# Fitting a nanobody to a thioredoxin family protein

A phenylalanine sits on a helix of our target, a thioredoxin family protein from Rhodobacterales, and the starting nanobody gathers its side chains around that ring. All structures and outcomes here are computed, with effects on binding estimated by a model rather than measured.

Target: MIKLLAFLFAVAVPTTASADLYLLMAEEDGCIWCERWNDEIAHIYPKTAEGRVAPLQRYDLHGETPDVVFERRVHFTPTFILVDDGRELGRIEGYPGEDFFWGLLSLMFDRANVSLDQKG

Starting nanobody: EVQLVESGGGVVQPGGSLRLSCAASGFTFSSSLMEWVRQAPGKGPEWVSSIIGKRGATLYADSVKGRFTISRDNSKNTLYLQMNSLRPEDTALYYCARGAWPFVSGPGDERDYSSQGTLVTVSS

In silico complex, binder last:
Amino acid sequence: MIKLLAFLFAVAVPTTASADLYLLMAEEDGCIWCERWNDEIAHIYPKTAEGRVAPLQRYDLHGETPDVVFERRVHFTPTFILVDDGRELGRIEGYPGEDFFWGLLSLMFDRANVSLDQKG
Amino acid sequence: EVQLVESGGGVVQPGGSLRLSCAASGFTFSSSLMEWVRQAPGKGPEWVSSIIGKRGATLYADSVKGRFTISRDNSKNTLYLQMNSLRPEDTALYYCARGAWPFVSGPGDERDYSSQGTLVTVSS
Repeated sequence: MIKLLAFLFAVAVPTTASADLYLLMAEEDGCIWCERWNDEIAHIYPKTAEGRVAPLQRYDLHGETPDVVFERRVHFTPTFILVDDGRELGRIEGYPGEDFFWGLLSLMFDRANVSLDQKG
Repeated sequence: EVQLVESGGGVVQPGGSLRLSCAASGFTFSSSLMEWVRQAPGKGPEWVSSIIGKRGATLYADSVKGRFTISRDNSKNTLYLQMNSLRPEDTALYYCARGAWPFVSGPGDERDYSSQGTLVTVSS
């Protein structure tokens, strides 16, 4: 009598979605405005109050979609989505340049009731 | 109830100037994204300029950059558009709006346009 022991691999697949607050960037190859954001903002972002409160995460628009409840389909790059507990709180579609981007980001945090009282 | 009332349109020669005003009520003006949008006869709406109050940042369409200046007076809940070096191509009905650019998701944060528009005619 051959008994097959089924190995139950409870692989705890690490989910990219966490209960934490973060900024999700949708990007794609050949996106000129994504490259401009990377050149102008990406190196500064983690040093800001916004970046400390909502660290950047990235995904390829044409790749595996993160486990996030979006308010609507993401179909522009770059698109920035403020995510808390796997849910979209707001988004910025496109990159309008440095000064305006910081203004939009600040407004998005305000409307989502996200405090920027972390030390920056 | 959001209310936006614009004024200051008129007929002006090429190279002239006009200042548009937009009086706002029914929402927190000082923290809002405010915009000007125009619609030329027989054309769709064209975004002109935006201002966001927290950082005082402005953005302009390429067609108006260097000629138009958006500003706001938070003590009067009033948005302005200073239009200089006007061209015939600037002829349009101008609307102010509380922006709801796609950074906002949630109830109550929709774009609201003024109801009438103010006509700007640039002709010699």

Numbering is sequential along each chain, not by antibody convention. At the start, binder L33, S50, I52, A57 and L59 surround that phenylalanine, target F100, while P102 and F103 in the binder's CDR3 loop meet target R91 on a strand. Each step is made from, and compared with, the best design so far, called the reference.

## Step 1: S50→E and V104→W

With S50→E and V104→W, the design ranks lower. In the reference, binder S50 rests against target F100, and V104 grazes target R91. The variant has no reliable pose, so we can only infer that a charge beside the ring, or extra bulk in CDR3, fits poorly.

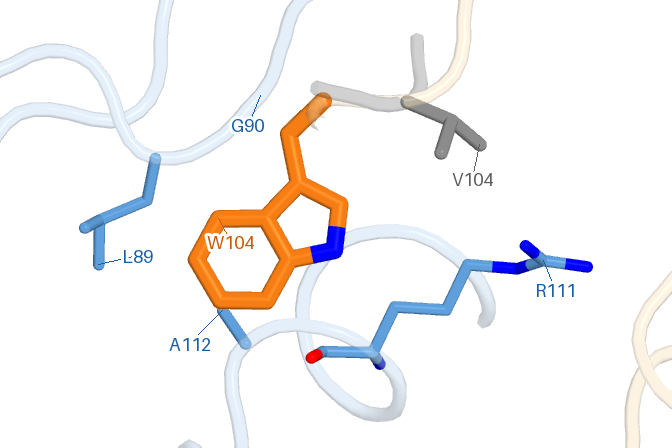
V104→W near target L89, G90, R111 and A112, with the old side chain gray, the new one orange and target residues blue. Here and below, any dashes link polar atoms that lie close in one sampled model; some don't hold up in repeat predictions, and the text doesn't count them.

## Step 2: L33→I and V104→F

Pairing L33→I with V104→F also ranks lower. Binder L33 originally lies against target F100, with V104 just reaching target R91. The new contacts are uncertain, and either change could be responsible.

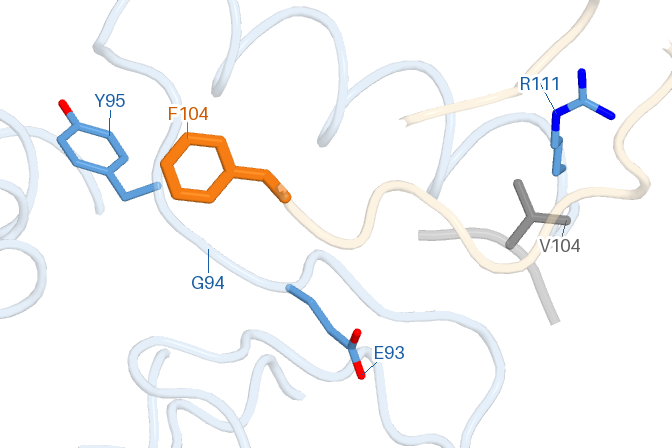
V104→F, laid onto the reference pose, with target E93, G94, Y95 and R111.

## Step 3: I52→Y and S105→R

The variant carrying I52→Y and S105→R ranks lower. Binder I52 nestles among target F100, G103, L104 and L107, whereas S105 skims target E88 and G90. Tyrosine may be too large for that helical patch, though the model cannot place this variant with confidence.

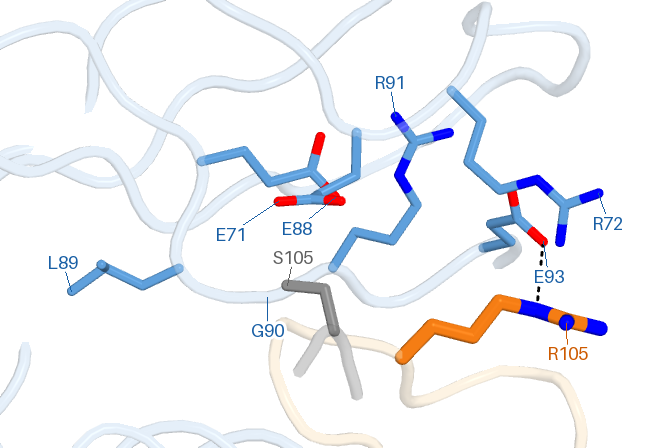
S105→R among target residues including R72, E88, G90, R91 and E93.

## Step 4: I52→L and D109→I

Together, I52→L and D109→I rank about the same, so the reference stays. Leucine keeps target F100, G103 and L104 but loses L107. Binder position 109 gives up a faint contact with target R111, and binder A57 leaves target D99. These losses appear to cost little overall.

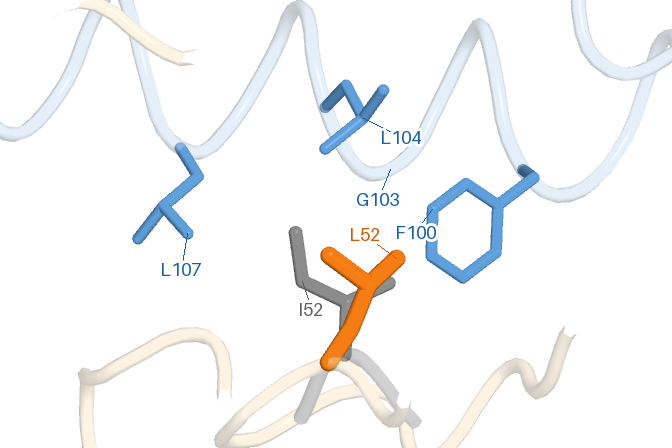
I52→L beside target F100, G103, L104 and L107.

## Step 5: L33→I and I52→T

Combining L33→I and I52→T ranks the design lower. Both original side chains touch target F100, and no dependable pose shows their replacements. Threonine's hydroxyl may suit the greasy helix poorly, but its effect is not isolated.

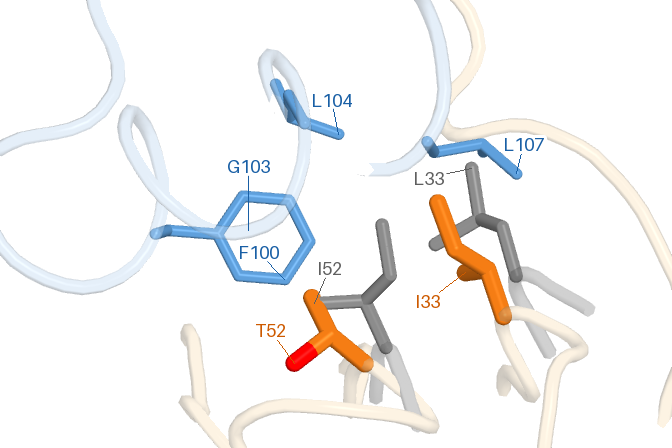
I52→T and L33→I with target F100, G103, L104 and L107.

## Step 6: L33→Q and K54→G

After L33→Q and K54→G, the nanobody ranks lower. Binder L33 leans on target F100 in the reference, while K54 has no lasting contact. The new pose is unresolved; a polar amide by the ring or a loop loosened by glycine could each hurt.

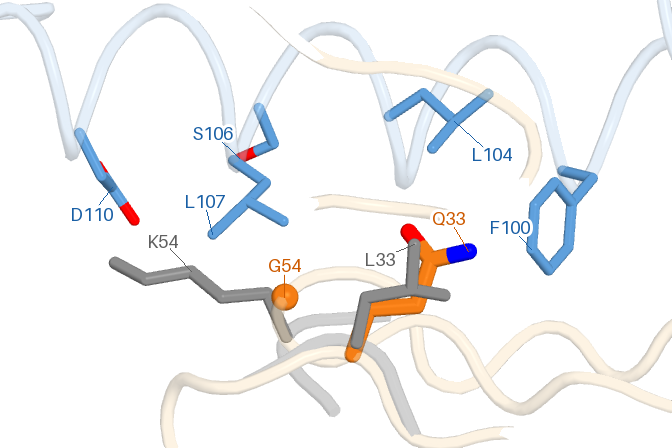
L33→Q and K54→G, laid onto the reference pose, with target F100, L104, S106, L107 and D110.

## Step 7: T58→L and D109→Y

The pair T58→L and D109→Y ranks lower. Binder T58 only brushes target F100, as D109 does target R111. The variant cannot be placed reliably, and such marginal contacts do not explain the drop.

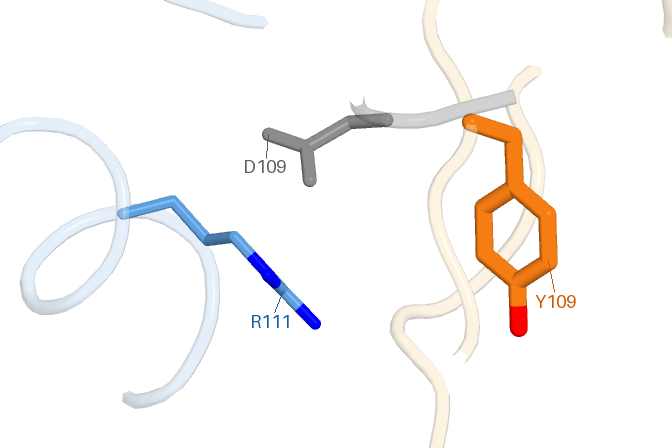
D109→Y near target R111.

## Step 8: I52→L and D109→E

With I52→L and D109→E, the ranking is essentially unchanged, and the starting design remains the reference. Leucine now covers target F100 and G103 but not L104 or L107. Glutamate preserves aspartate's charge and its glancing contact with target R111. Again, leucine seems tolerated.

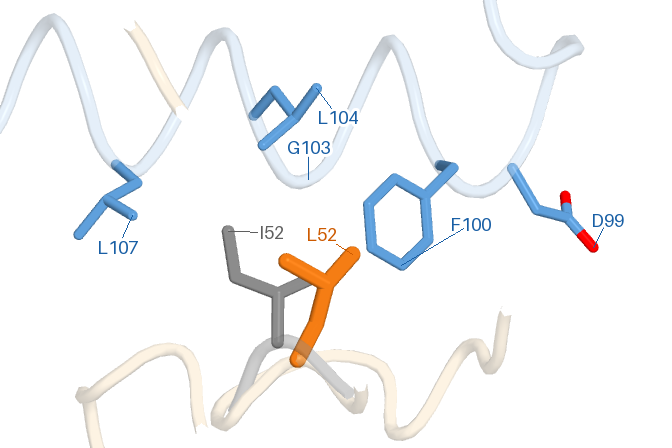
I52→L with target D99, F100, G103, L104 and L107.

## Step 9: I52→V

On its own, I52→V ranks higher and is carried forward. Valine retains target F100, G103 and L107 while letting go of L104, so added contact is not the explanation. One carbon shorter but still branched and nonpolar, it may settle more easily over G103, where the helix has no side chain.

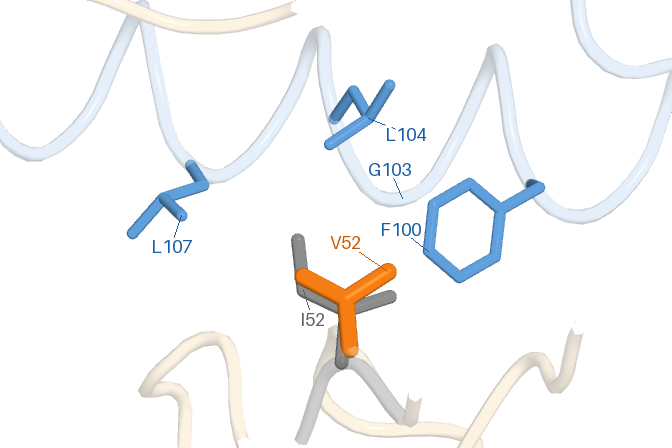
I52→V against target F100, G103, L104 and L107.

## Step 10: L33→I and V104→S

Adding L33→I and V104→S ranks higher, and both join the reference. Binder L33, by now only grazing target F100 and L107, becomes an isoleucine seated on target L104. Binder V104 had light contact with target R91 and M108; serine instead sits against target E93 and hydrogen bonds to it.

The pose also shifts, bringing binder W101 onto target L107, M108 and R111. The gain may come from this whole rearrangement, and neither change can claim it alone.

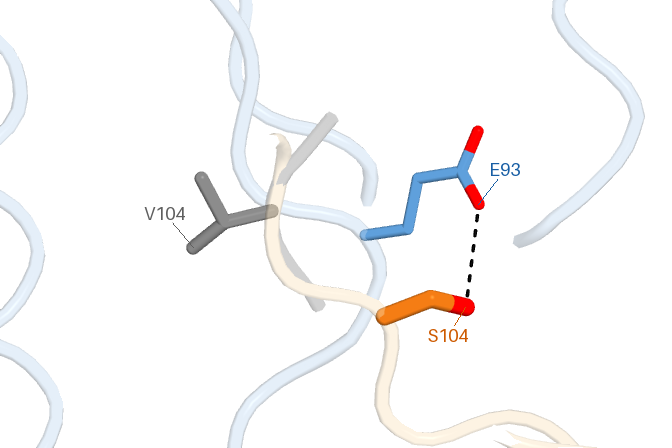
V104→S beside target E93, with the old binder laid onto the new pose.

## Step 11: W101→P

The single change W101→P ranks far lower. Tryptophan spreads across target L107, M108 and R111, whereas proline finds no steady partner. As the nanobody moves, its I33 gains target L107 and its F103 gains target G94. However, binder P102 leaves target R91, and target E93 loses both its packing with binder S104 and a backbone hydrogen bond with S105. The broad indole ring probably anchors the loop, which proline may also distort.

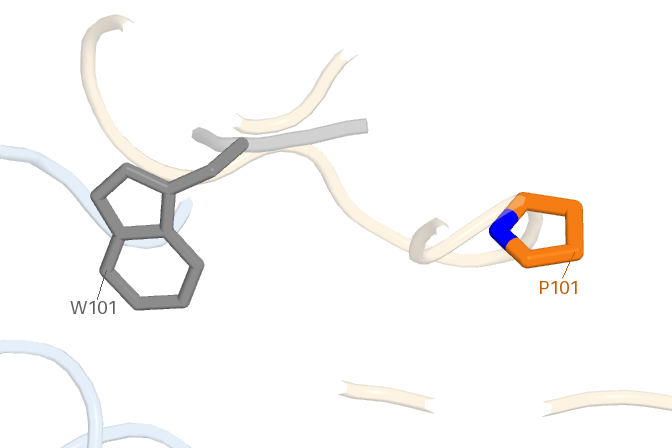
W101→P, with the old binder laid onto the new pose and no target residue close enough to draw.

## Step 12: S104→H and G108→N

The design with S104→H and G108→N ranks higher and becomes the reference. Histidine keeps the packing and hydrogen bond with target E93, and its ring also reaches target F76. Binder position 108 has no stable contact before or after. That makes histidine the likelier contributor, although the changes are not tested separately.

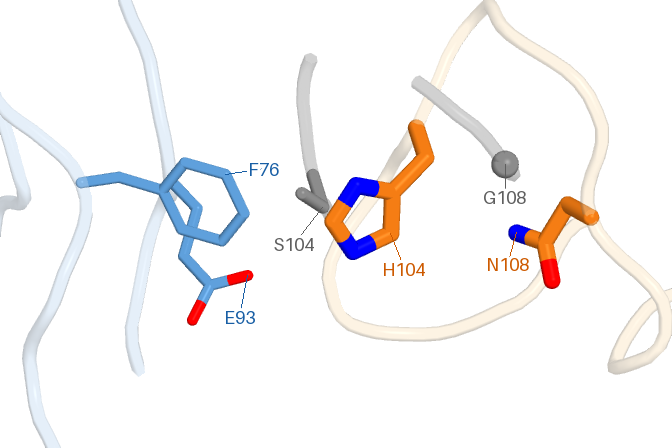
S104→H and G108→N with target F76 and E93.

## Step 13: W101→Q and P102→W

Making W101→Q and P102→W together ranks far lower. Glutamine trades tryptophan's hold on target L107, M108 and R111 for a slight touch of R111. Binder P102 lay against target R72 and R91; its replacement meets target F100 and forms a backbone hydrogen bond with E93.

In the altered pose, binder L59 gains target P96, but binder F103 loses target F100 and H104 parts from target E93. A tryptophan one position along apparently cannot stand in for the original.

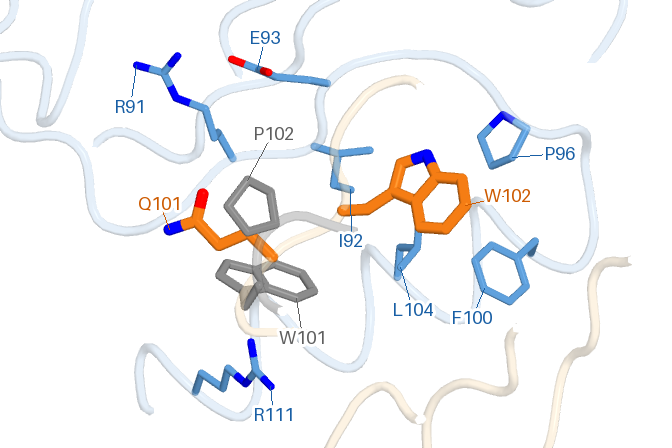
W101→Q and P102→W among target residues including R91, E93, F100, L104 and R111.

## Step 14: V52→F

V52→F alone ranks far lower. In the current reference, valine fits among target F100, G103, L104 and L107. Phenylalanine yields no trustworthy pose, suggesting, as tyrosine did, that this spot lacks room for an aromatic ring.

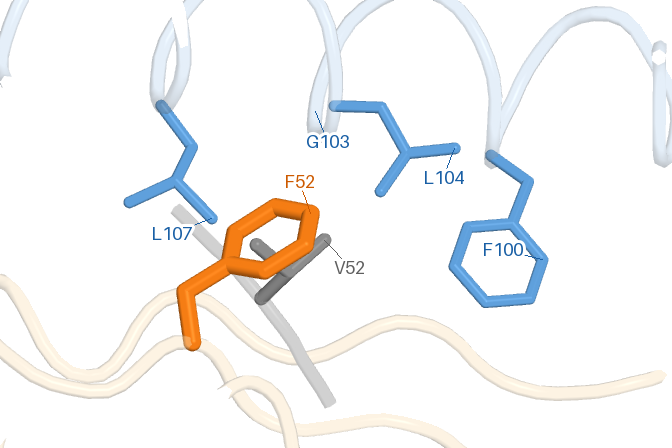
V52→F beside target F100, G103, L104 and L107.

## Step 15: S50→I and P102→D

With S50→I and P102→D, the nanobody ranks far lower. Binder S50 normally touches target F100, and P102 meets target R72 and R91. Aspartate might seem a natural partner for arginines, but no convincing pose emerges. Lost loop rigidity or crowding at position 50 could be to blame.

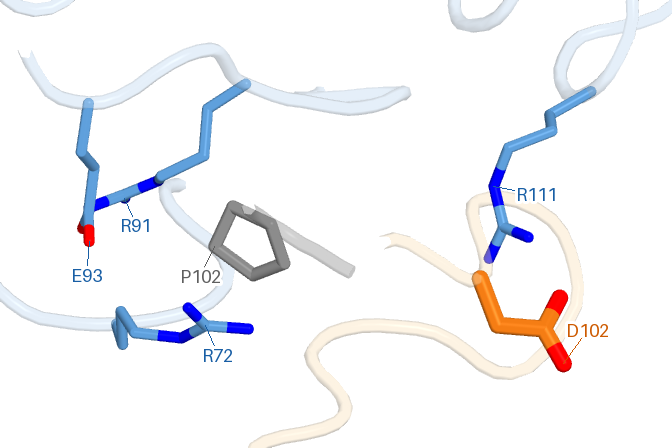
P102→D, laid onto the reference pose, with target R72, R91, E93 and R111.

## What this target wants

The best design comes from step 12. It carries L33→I, I52→V, V104→H and G108→N and ranks far higher than the start, with a moderately confident predicted interface.

Final nanobody: EVQLVESGGGVVQPGGSLRLSCAASGFTFSSSIMEWVRQAPGKGPEWVSSIVGKRGATLYADSVKGRFTISRDNSKNTLYLQMNSLRPEDTALYYCARGAWPFHSGPNDERDYSSQGTLVTVSS

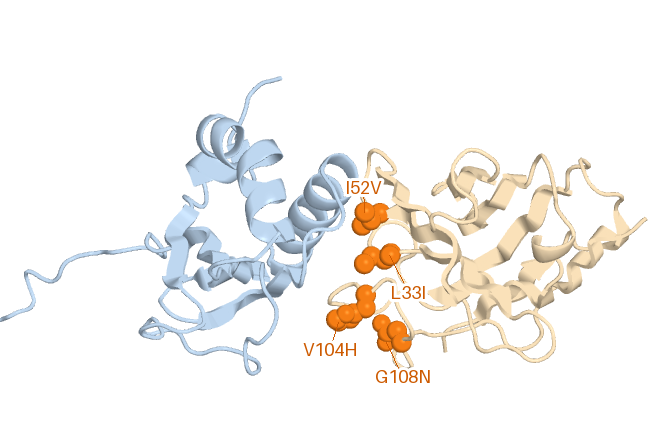
The final complex, with the target pale blue, the binder pale orange and side chains that differ from the start as orange spheres.

The predictions favor compact, largely nonpolar cover for the target helix. Binder S50, V52, A57, L59 and F103 surround target F100, while I33 meets target L104 and L107. Valine does best of the residues tried at binder position 52.

In CDR3, they favor tryptophan at 101 across target L107, M108 and R111, with P102 retained against target R72 and R91. Binder position 104 appears to want a hydrogen bond partner for target E93, and histidine adds contact with target F76.

The clearest things to avoid in the binder are replacing W101 and putting an aromatic ring at 52. Paired changes argue more tentatively against larger residues at 50, polar ones at 33 or 52, replacing P102, and large hydrophobic rings at 104.